Changes to a nanobody against a BetI-type transcriptional repressor

The target is the BetI-type transcriptional repressor C-terminal domain-containing protein from Mycobacteroides chelonae.

Target sequence: MNGNYWVSLVDQDRDSVLLFFEFCLNAARGTIARTEVAQELDMTRKSIATLLLRAGARLNQPLHAPPDELASVILALCSGYDLQQLVEPQSISPDVFISTLARFVERI

Starting nanobody, numbered sequentially along the chain: QVQLVESGGGLVQPRGSLRLSCAASGFTLDYSRNSWYRQAPGKEREMVSTISPRDGSTNYSDSVKGRFTISRDNAKNTVYLHMNSLKPEDTAVYYCNAKFYRVYPWGQGTQVTVSS

Computed backbone of the complex, before any changes:
Amino acid sequence: MNGNYWVSLVDQDRDSVLLFFEFCLNAARGTIARTEVAQELDMTRKSIATLLLRAGARLNQPLHAPPDELASVILALCSGYDLQQLVEPQSISPDVFISTLARFVERI
Amino acid sequence: QVQLVESGGGLVQPRGSLRLSCAASGFTLDYSRNSWYRQAPGKEREMVSTISPRDGSTNYSDSVKGRFTISRDNAKNTVYLHMNSLKPEDTAVYYCNAKFYRVYPWGQGTQVTVSS
């Protein structure tokens, strides 16, 4: 258990992904404050960073870059995958995405 | 920092009432799905109630329909579970969680005990 957080690397339901992108777009358009989005993105990045730190400790290997920066890259990959799945469901196998992401995390 | 803190649990007599609170800090509950779960000794954790992001649509397990009400106060960034007509079978640790995108924080739980 990662403190008081859980991060899901498995498939996300469509409504959760749509809400996330609507939230980000509304902040970009100025219909909600950008600081609200920043808080939610920070929560997500910190949760991923915690997973990366635990993985590095388990392998007795320090991360090669600051955990928050690596977490931002992981979030970008997940968000890009989610966007493609919204438009073209089943265009990328979830198993391929998860295994590729796992190998990327292991080399960090 | 992101936290969910439950409060309001305690010892109550049958047919009594309690209100549980789940206060969030570090994120906005309005953009998340908020749920209450409970776990009785020797049983698996089960969903009790959920409130949908934005429109506030609610859902309840059959065992609590008509007795429990979930609500959200966006100004206080807090989710409530109003429990009425309590039964000994409602005795459990009650957990709050929120799901936002790929992350879902959990609270530490609050004990509700309904005496017989």

All structures and binding effects described here are computed predictions, not laboratory measurements.

Mutant 1. The binder's Y31, in CDR1, rests against target F23. Does Y31D undermine what the starting design already does well? Prediction: Yes, severely. No reliable binding arrangement emerges. Aspartate probably offers too little nonpolar surface to F23 and brings negative charge near target E36 and E40. The starting design remains the running best.

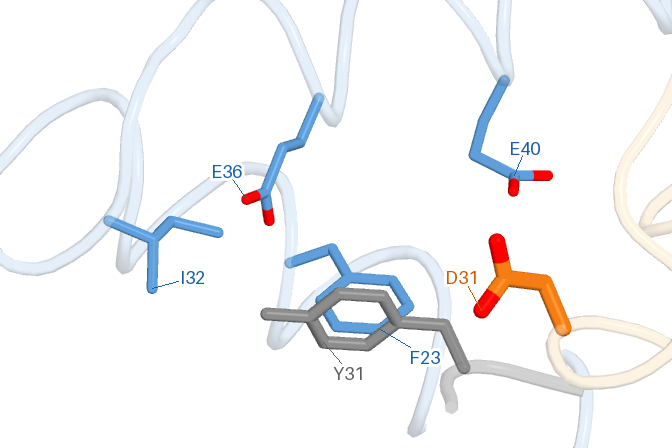
Y31D near target F23, E36 and E40, with the old side chain gray, the new one orange and target residues blue. Only one of the repeated predictions is pictured each time, with dashes for its possible hydrogen bonds; some don't hold up in repeat predictions, and the text doesn't count them.

Mutant 2. Binder Y31 touches target F23, while R102 in CDR3 hydrogen-bonds to target S8, touches C78 and forms a salt bridge with D82. How would Y31L with R102Y change the interaction? Prediction: Its strength would likely stay about the same. L31 contacts target F23, E36, V37 and E40. Y102 trades the salt bridge for a hydrogen bond and reaches target residues including L9 and L75, while binder Y101 loses its hydrogen bond to target S79. Gains and losses may cancel, and neither change is kept.

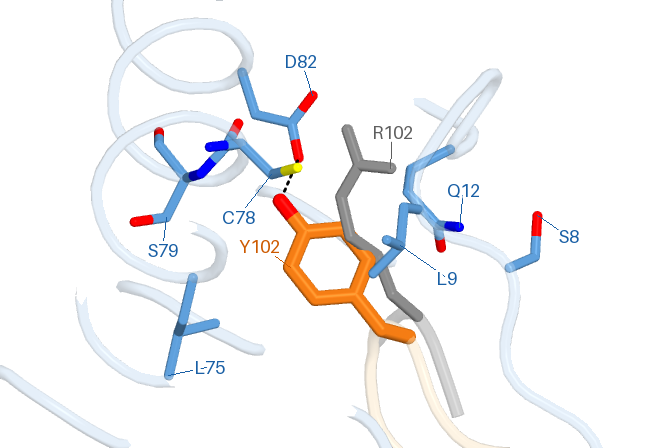
R102Y among target S8, L9, C78 and D82.

Mutant 3. Binder S52, in CDR2, has no stable partner, and Y31 touches target F23. Would Y31L with S52R leave the binder binding any differently? Prediction: Yes, more strongly. L31 again spreads across target F23, E36, V37 and E40, and binder R52 and R33 both gain salt bridges to target D15. This charge pairing is a plausible source of the gain, though neither change is tested alone. Both enter the running best.

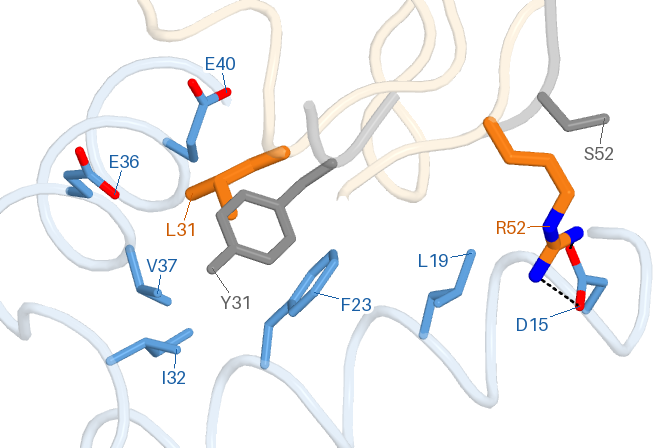
Y31L and S52R with target D15, F23, E36, V37 and E40.

Mutant 4. Binder P53, in CDR2, lies against target L19 and F23, while R102 bonds to target S8, L9 and D82. Does P53R with R102A undermine the running best? Prediction: Yes, badly. The binder can no longer be placed with confidence. Alanine cannot form a salt bridge, and arginine may fit poorly on proline's nonpolar patch, so either could be responsible. Both are dropped.

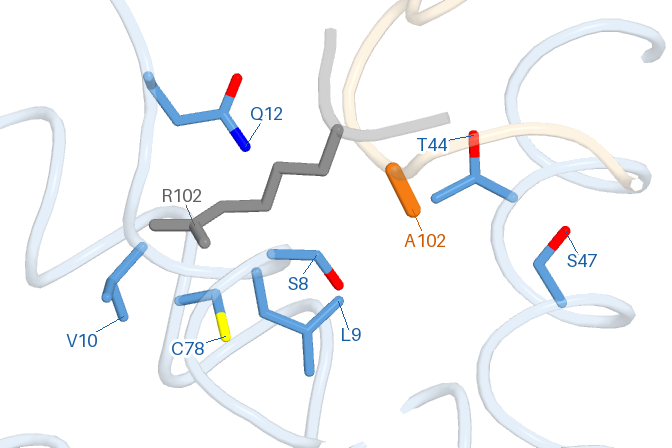
R102A beside target S8, L9, Q12 and C78.

Mutant 5. Binder Y104, in CDR3, touches target W6 and S8 and shares a backbone hydrogen bond with W6. How would Y104L change the interaction? Prediction: It likely wouldn't change its strength. L104 only grazes target Y5, and binder V103 loses contact with target S47. The tyrosine's contacts therefore seem dispensable, but the running best stays as it is.

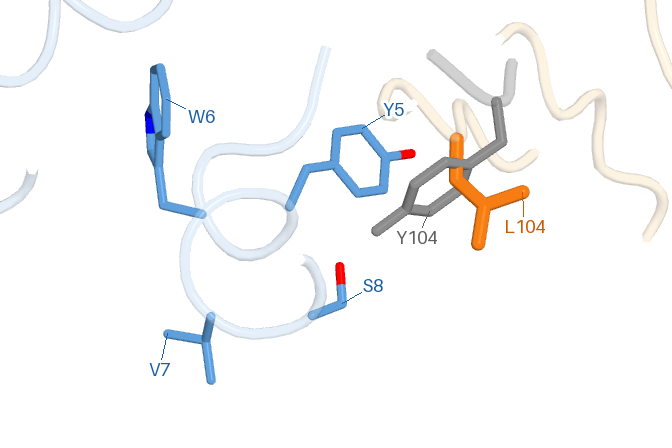
Y104L alongside target Y5, W6, V7 and S8.

Mutant 6. Binder F27, in CDR1, touches target E40. Y101, in CDR3, sits against target F20 and L75 and hydrogen-bonds to S79 and D82. Would the binder bind any differently with F27Y and Y101L? Prediction: Yes, far more weakly. No dependable complex emerges. Leucine lacks both the ring and the hydroxyl that suit this partly polar site, a likely cause, although F27Y may contribute. Neither is kept.

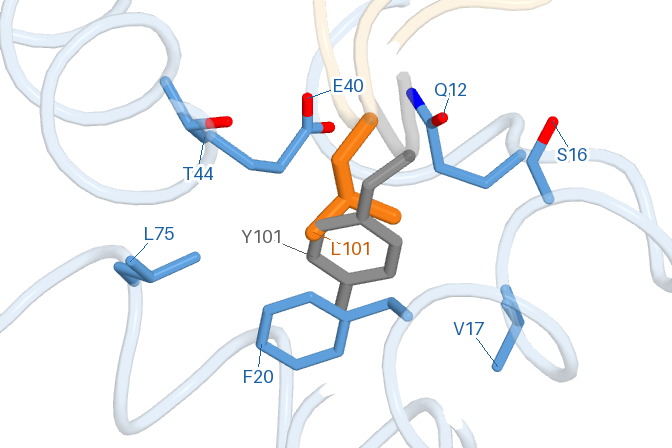
Y101L among target V17, F20, T44 and L75.

Mutant 7. Binder L31 contacts target F23, E36, V37 and E40, and K99 in CDR3 forms a salt bridge with target D13. Does L31R with K99I undermine the running best? Prediction: Yes, greatly. The binder's placement becomes uncertain. Giving up a compact nonpolar side chain and a charge pair together probably costs too much, and both changes are discarded.

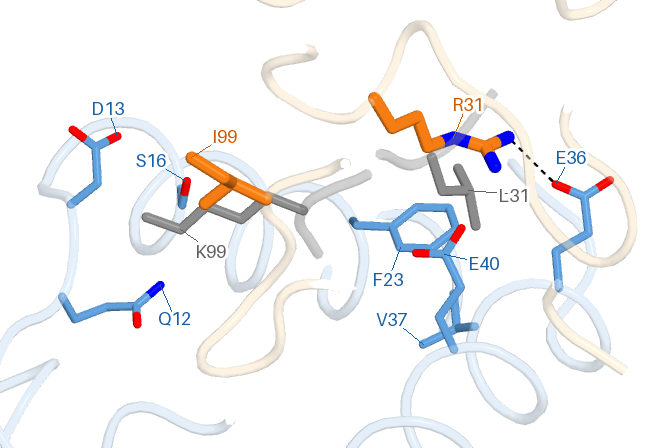
L31R and K99I with target D13, F23, E36 and E40.

Mutant 8. Binder L31 and the CDR2 residue R54 both lean on target F23. How would L31N with R54H change the interaction? Prediction: It would weaken it sharply. There is no trustworthy arrangement to inspect. Polar asparagine may cover target F23 and V37 less well than leucine, but its effect cannot be separated from histidine's. The running best stands.

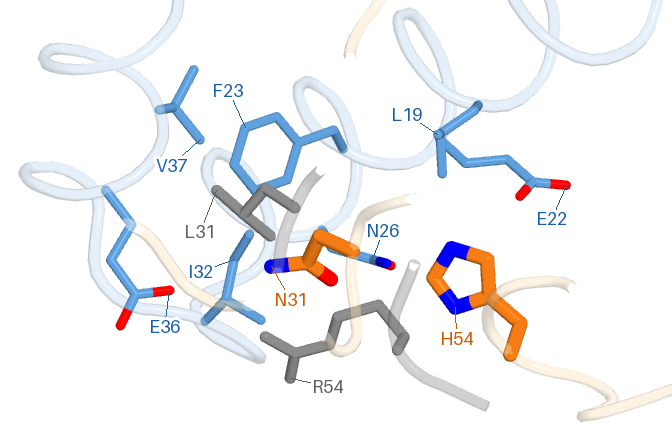
L31N and R54H around target E22, F23 and V37.

Mutant 9. Binder F100, in CDR3, touches target F20, F23 and E40, sharing the last two with binder L31. Would L31N with F100L make binding any different? Prediction: Yes, much weaker. The binder finds no convincing position. Both changes reduce the nonpolar surface offered to the target's phenylalanines, which may explain the loss. Neither is carried forward.

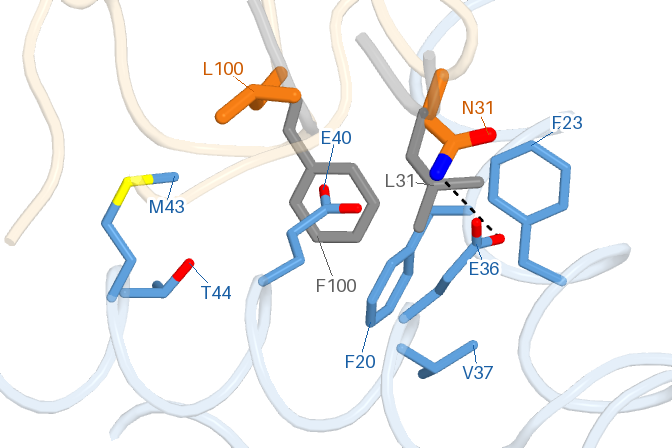
F100L and L31N with target F20, F23, V37 and E40.

Mutant 10. Binder R33, in CDR1, forms salt bridges with target D13 and D15, and binder R52 also pairs with D15. Does R33P with R52T undermine what the running best does well? Prediction: Yes, severely. No reliable complex appears. Neither replacement can balance the aspartates' charge, and proline may also distort the loop. Both arginines stay.

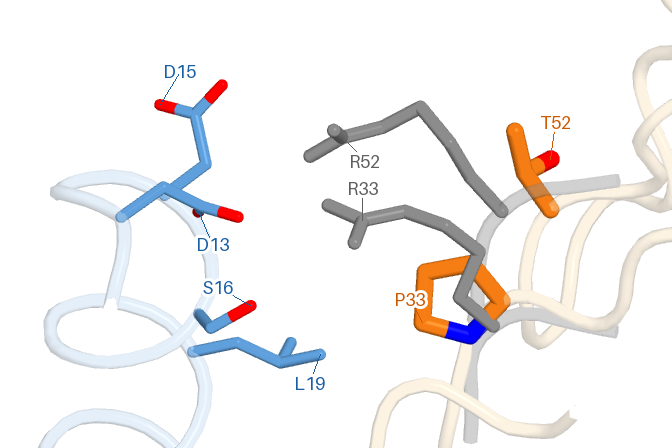
R33P and R52T near target D13, D15 and L19.

Mutant 11. Along the binder's CDR3, F100 touches target F20 and F23, Y101 bonds to target S79 and D82, V103 meets target V7, T44 and S47, and Y104 lies on target W6. How would F100Y, Y101F, V103T and Y104D together change the interaction? Prediction: They would weaken it greatly. The binding arrangement is unresolved. Losing the Y101 hydroxyl is one possible cause, and added polarity at the other positions is another. All are dropped.

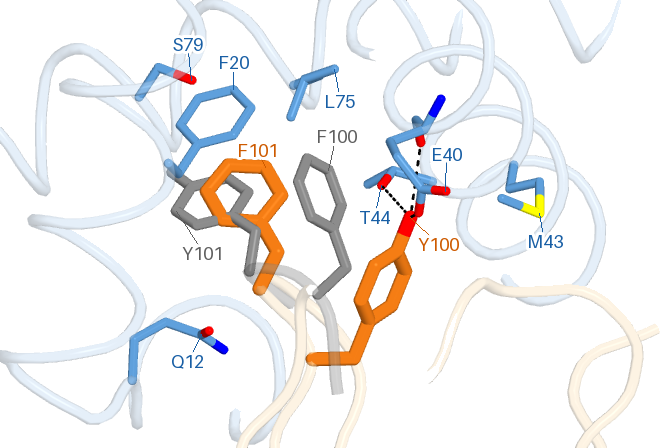
Y101F and F100Y among target F20, E40, L75 and S79.

Mutant 12. Binder V103 nestles against target V7, T44 and S47. Would V103P leave the binder binding any differently? Prediction: Yes, more weakly. P103 merely brushes target Y5, and the binder shifts. Despite some new contacts elsewhere, binder Y101 loses its hydrogen bond to target S79 and its packing against D82. Proline's constrained backbone probably unsettles CDR3, and valine is retained.

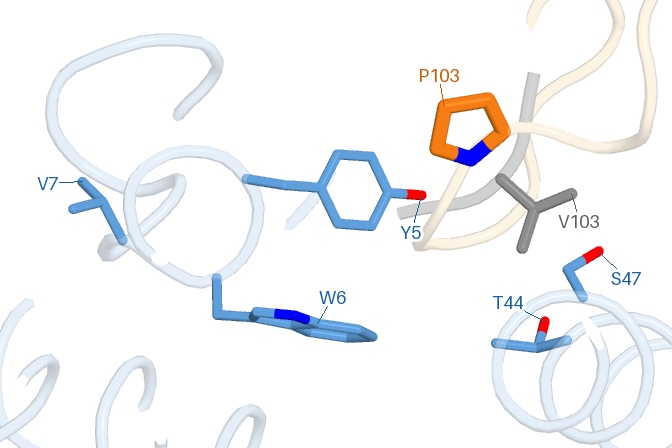
V103P with target Y5, V7, T44 and S47.

Mutant 13. Binder S32, in CDR1, makes no lasting contact with the target. Does S32R undermine what the running best does well? Prediction: No, it builds on it substantially. R32 forms a salt bridge with target E40, and binder R33 and K99 gain contacts with target S16, while binder T28 loses its backbone hydrogen bond to E40. The long, positive side chain apparently reaches an acid that serine cannot. S32R joins the running best.

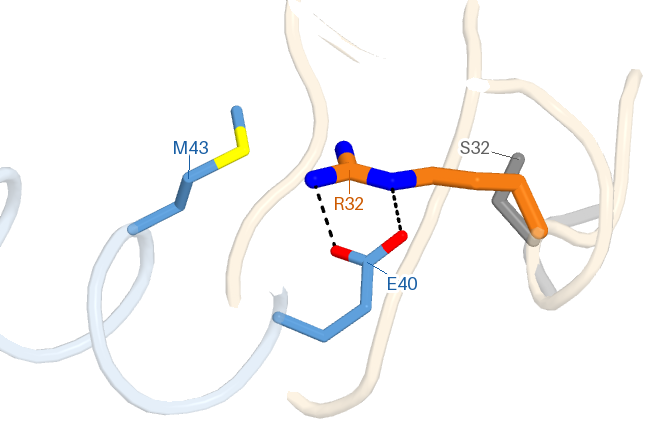
S32R beside target E40 and M43.

Mutant 14. Binder L31 still covers target F23, E36, V37 and E40. How would L31E change the interaction? Prediction: It would weaken it greatly. E31 sits close to the negative charge of target E36, and a new salt bridge between binder R54 and target E22 does not compensate. Together with Y31D, this suggests that the site repels acidic side chains. Leucine stays.

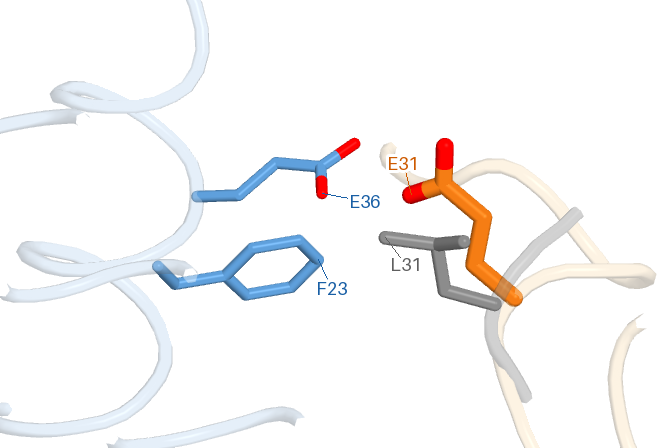
L31E near target F23 and E36, with the old binder overlaid on the new pose.

Mutant 15. Binder D30, in CDR1, lies near the like-charged target E36. Binder Y101 bonds to target S79 and D82, R102 also pairs with D82, and P105 in CDR3 touches target Y5. Would D30Q, Y101I, R102H and P105F together make binding any different? Prediction: Yes, weaker. Q30 hydrogen-bonds to E36, and F105 adds contact with target M43. However, I101 touches target D11, V17 and F20 without tyrosine's hydrogen bonds, and H102 holds D82 by a hydrogen bond instead of a salt bridge. The losses around D82 probably outweigh the gains, and nothing is kept.

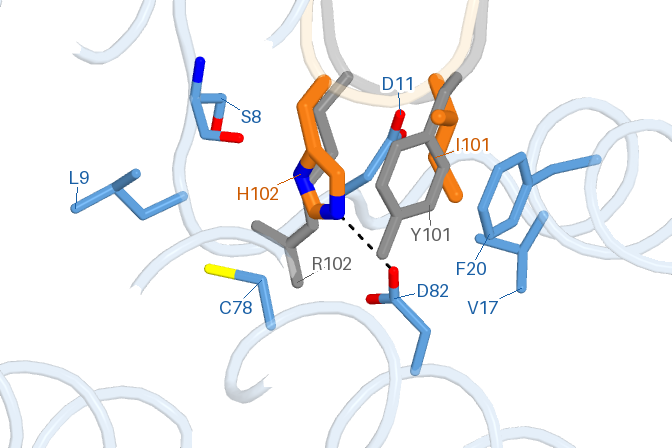
R102H and Y101I among target S8, D11, F20 and D82.

Mutant 16. Binder T28, in CDR1, grazes target E40, L31 covers the patch around target F23, R52 pairs with target D15, and Y101 bonds to target S79 and D82. Do T28R, L31R, R52K and Y101W undermine the running best? Prediction: Yes, badly. R28 hardly reaches target E36, though R31 forms a salt bridge with it. W101 packs broadly but has no hydrogen bond to S79. K52 only brushes D15, and binder R33 loses its bridge there too. Losing the hold on D15 may matter, but no change is isolated. All are discarded.

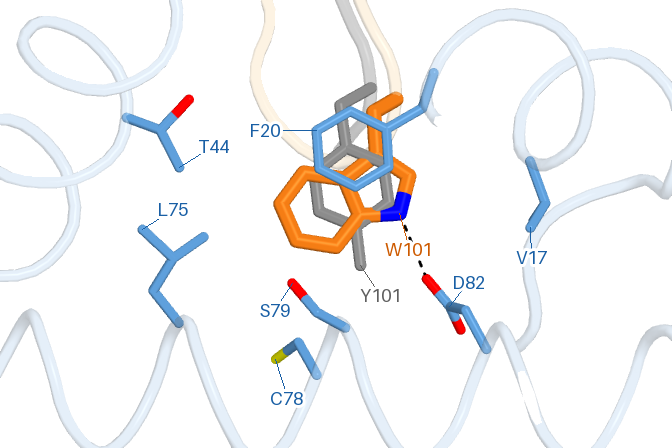
Y101W among target F20, L75, S79 and D82.

Mutant 17. Binder R32 forms a salt bridge with target E40. How would R32T change the interaction? Prediction: It would weaken it. T32 scarcely reaches E40, and binder F100 loses contact with target F23, although binder T28 regains its backbone bond to E40. Like serine, threonine is short and uncharged, which supports the idea that reach and positive charge count here. R32 stays.

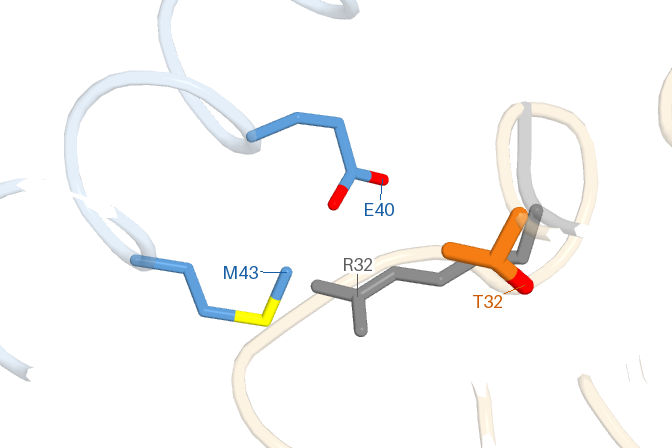
R32T beside target E40 and M43.

Mutant 18. Binder T28 grazes target E40, R54 touches target F23, R102 bonds to target S8, L9 and D82, and Y104 lies against target W6 and S8. Would the binder bind any differently with T28S, R54L, R102Y and Y104D? Prediction: Yes, more strongly. S28 and L54 keep their predecessors' contacts, Y102 touches L9 and target C78 and hydrogen-bonds to D82, and D104 has no stable partner. The binder shifts, and its Y101 gains contact with L9 and a backbone hydrogen bond to target S16. This reseating, or a nonpolar leucine beside F23, may explain the gain, but the credit cannot be divided. All four enter the running best.

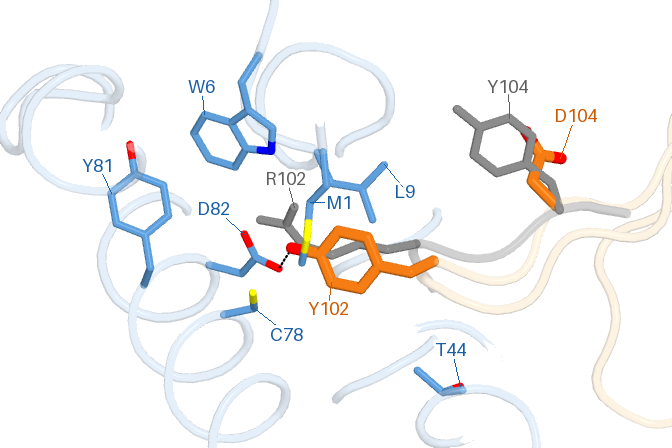
R102Y and Y104D with target W6, L9, C78 and D82.

Mutant 19. Binder L31 covers the patch around target F23, R32 pairs with target E40, R33 pairs with target D13 and D15, and Y101 sits among target F20, L75, S79 and D82. Do L31R, R32E, R33V and Y101A undermine the running best? Prediction: Yes, severely. The binder docks differently. R31 takes over the bridge to E40, E32 brings like charge near it, V33 merely touches D13, and A101 meets target T44. Poorer charge matching and the missing tyrosine are both likely contributors. None is kept.

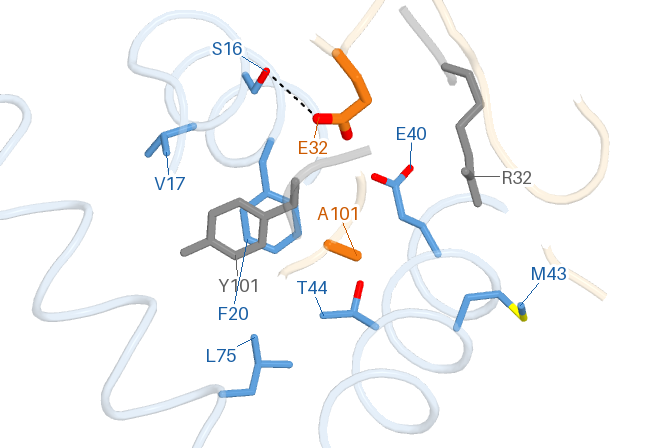
Y101A and R32E with target S16, F20, E40 and T44.

The best design overall is mutant 18, which carries T28S, Y31L, S32R, S52R, R54L, R102Y and Y104D. It is predicted to bind far better than the starting design, with a confidently modelled interface.

Final sequence: QVQLVESGGGLVQPRGSLRLSCAASGFSLDLRRNSWYRQAPGKEREMVSTIRPLDGSTNYSDSVKGRFTISRDNAKNTVYLHMNSLKPEDTAVYYCNAKFYYVDPWGQGTQVTVSS

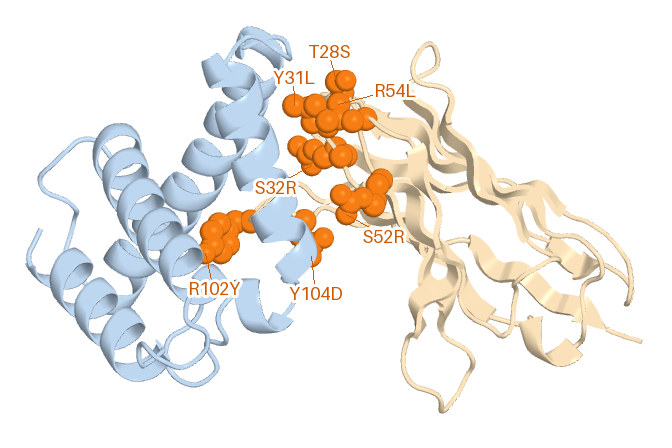
The final complex, with the target pale blue, the binder pale orange and side chains that differ from the start as orange spheres.

Against this target, the predictions favor long, positive side chains facing particular acids: binder R32 at target E40, binder R33 and R52 at target D15, and binder R33 and K99 at target D13. The evidence is clearest for position 32, which is changed on its own. They also favor nonpolar cover over target L19, F20 and F23, supplied by binder L31, P53, L54 and F100.

In the binder's CDR3, they favor tyrosine at 101, with a ring for target F20 and L75 and a hydroxyl for target S79 and D82. Every mutant replacing it fares worse, though always alongside other changes. Binder position 102 can engage D82 with arginine or tyrosine, valine suits 103, and 104 appears tolerant.

The predictions argue against acidic residues at binder position 31, proline at 103, and removing the arginines that hold target D15. Mutants with asparagine or arginine at 31 also fare poorly in every combination tried, so nearby acids alone are not reason enough to add a positive charge.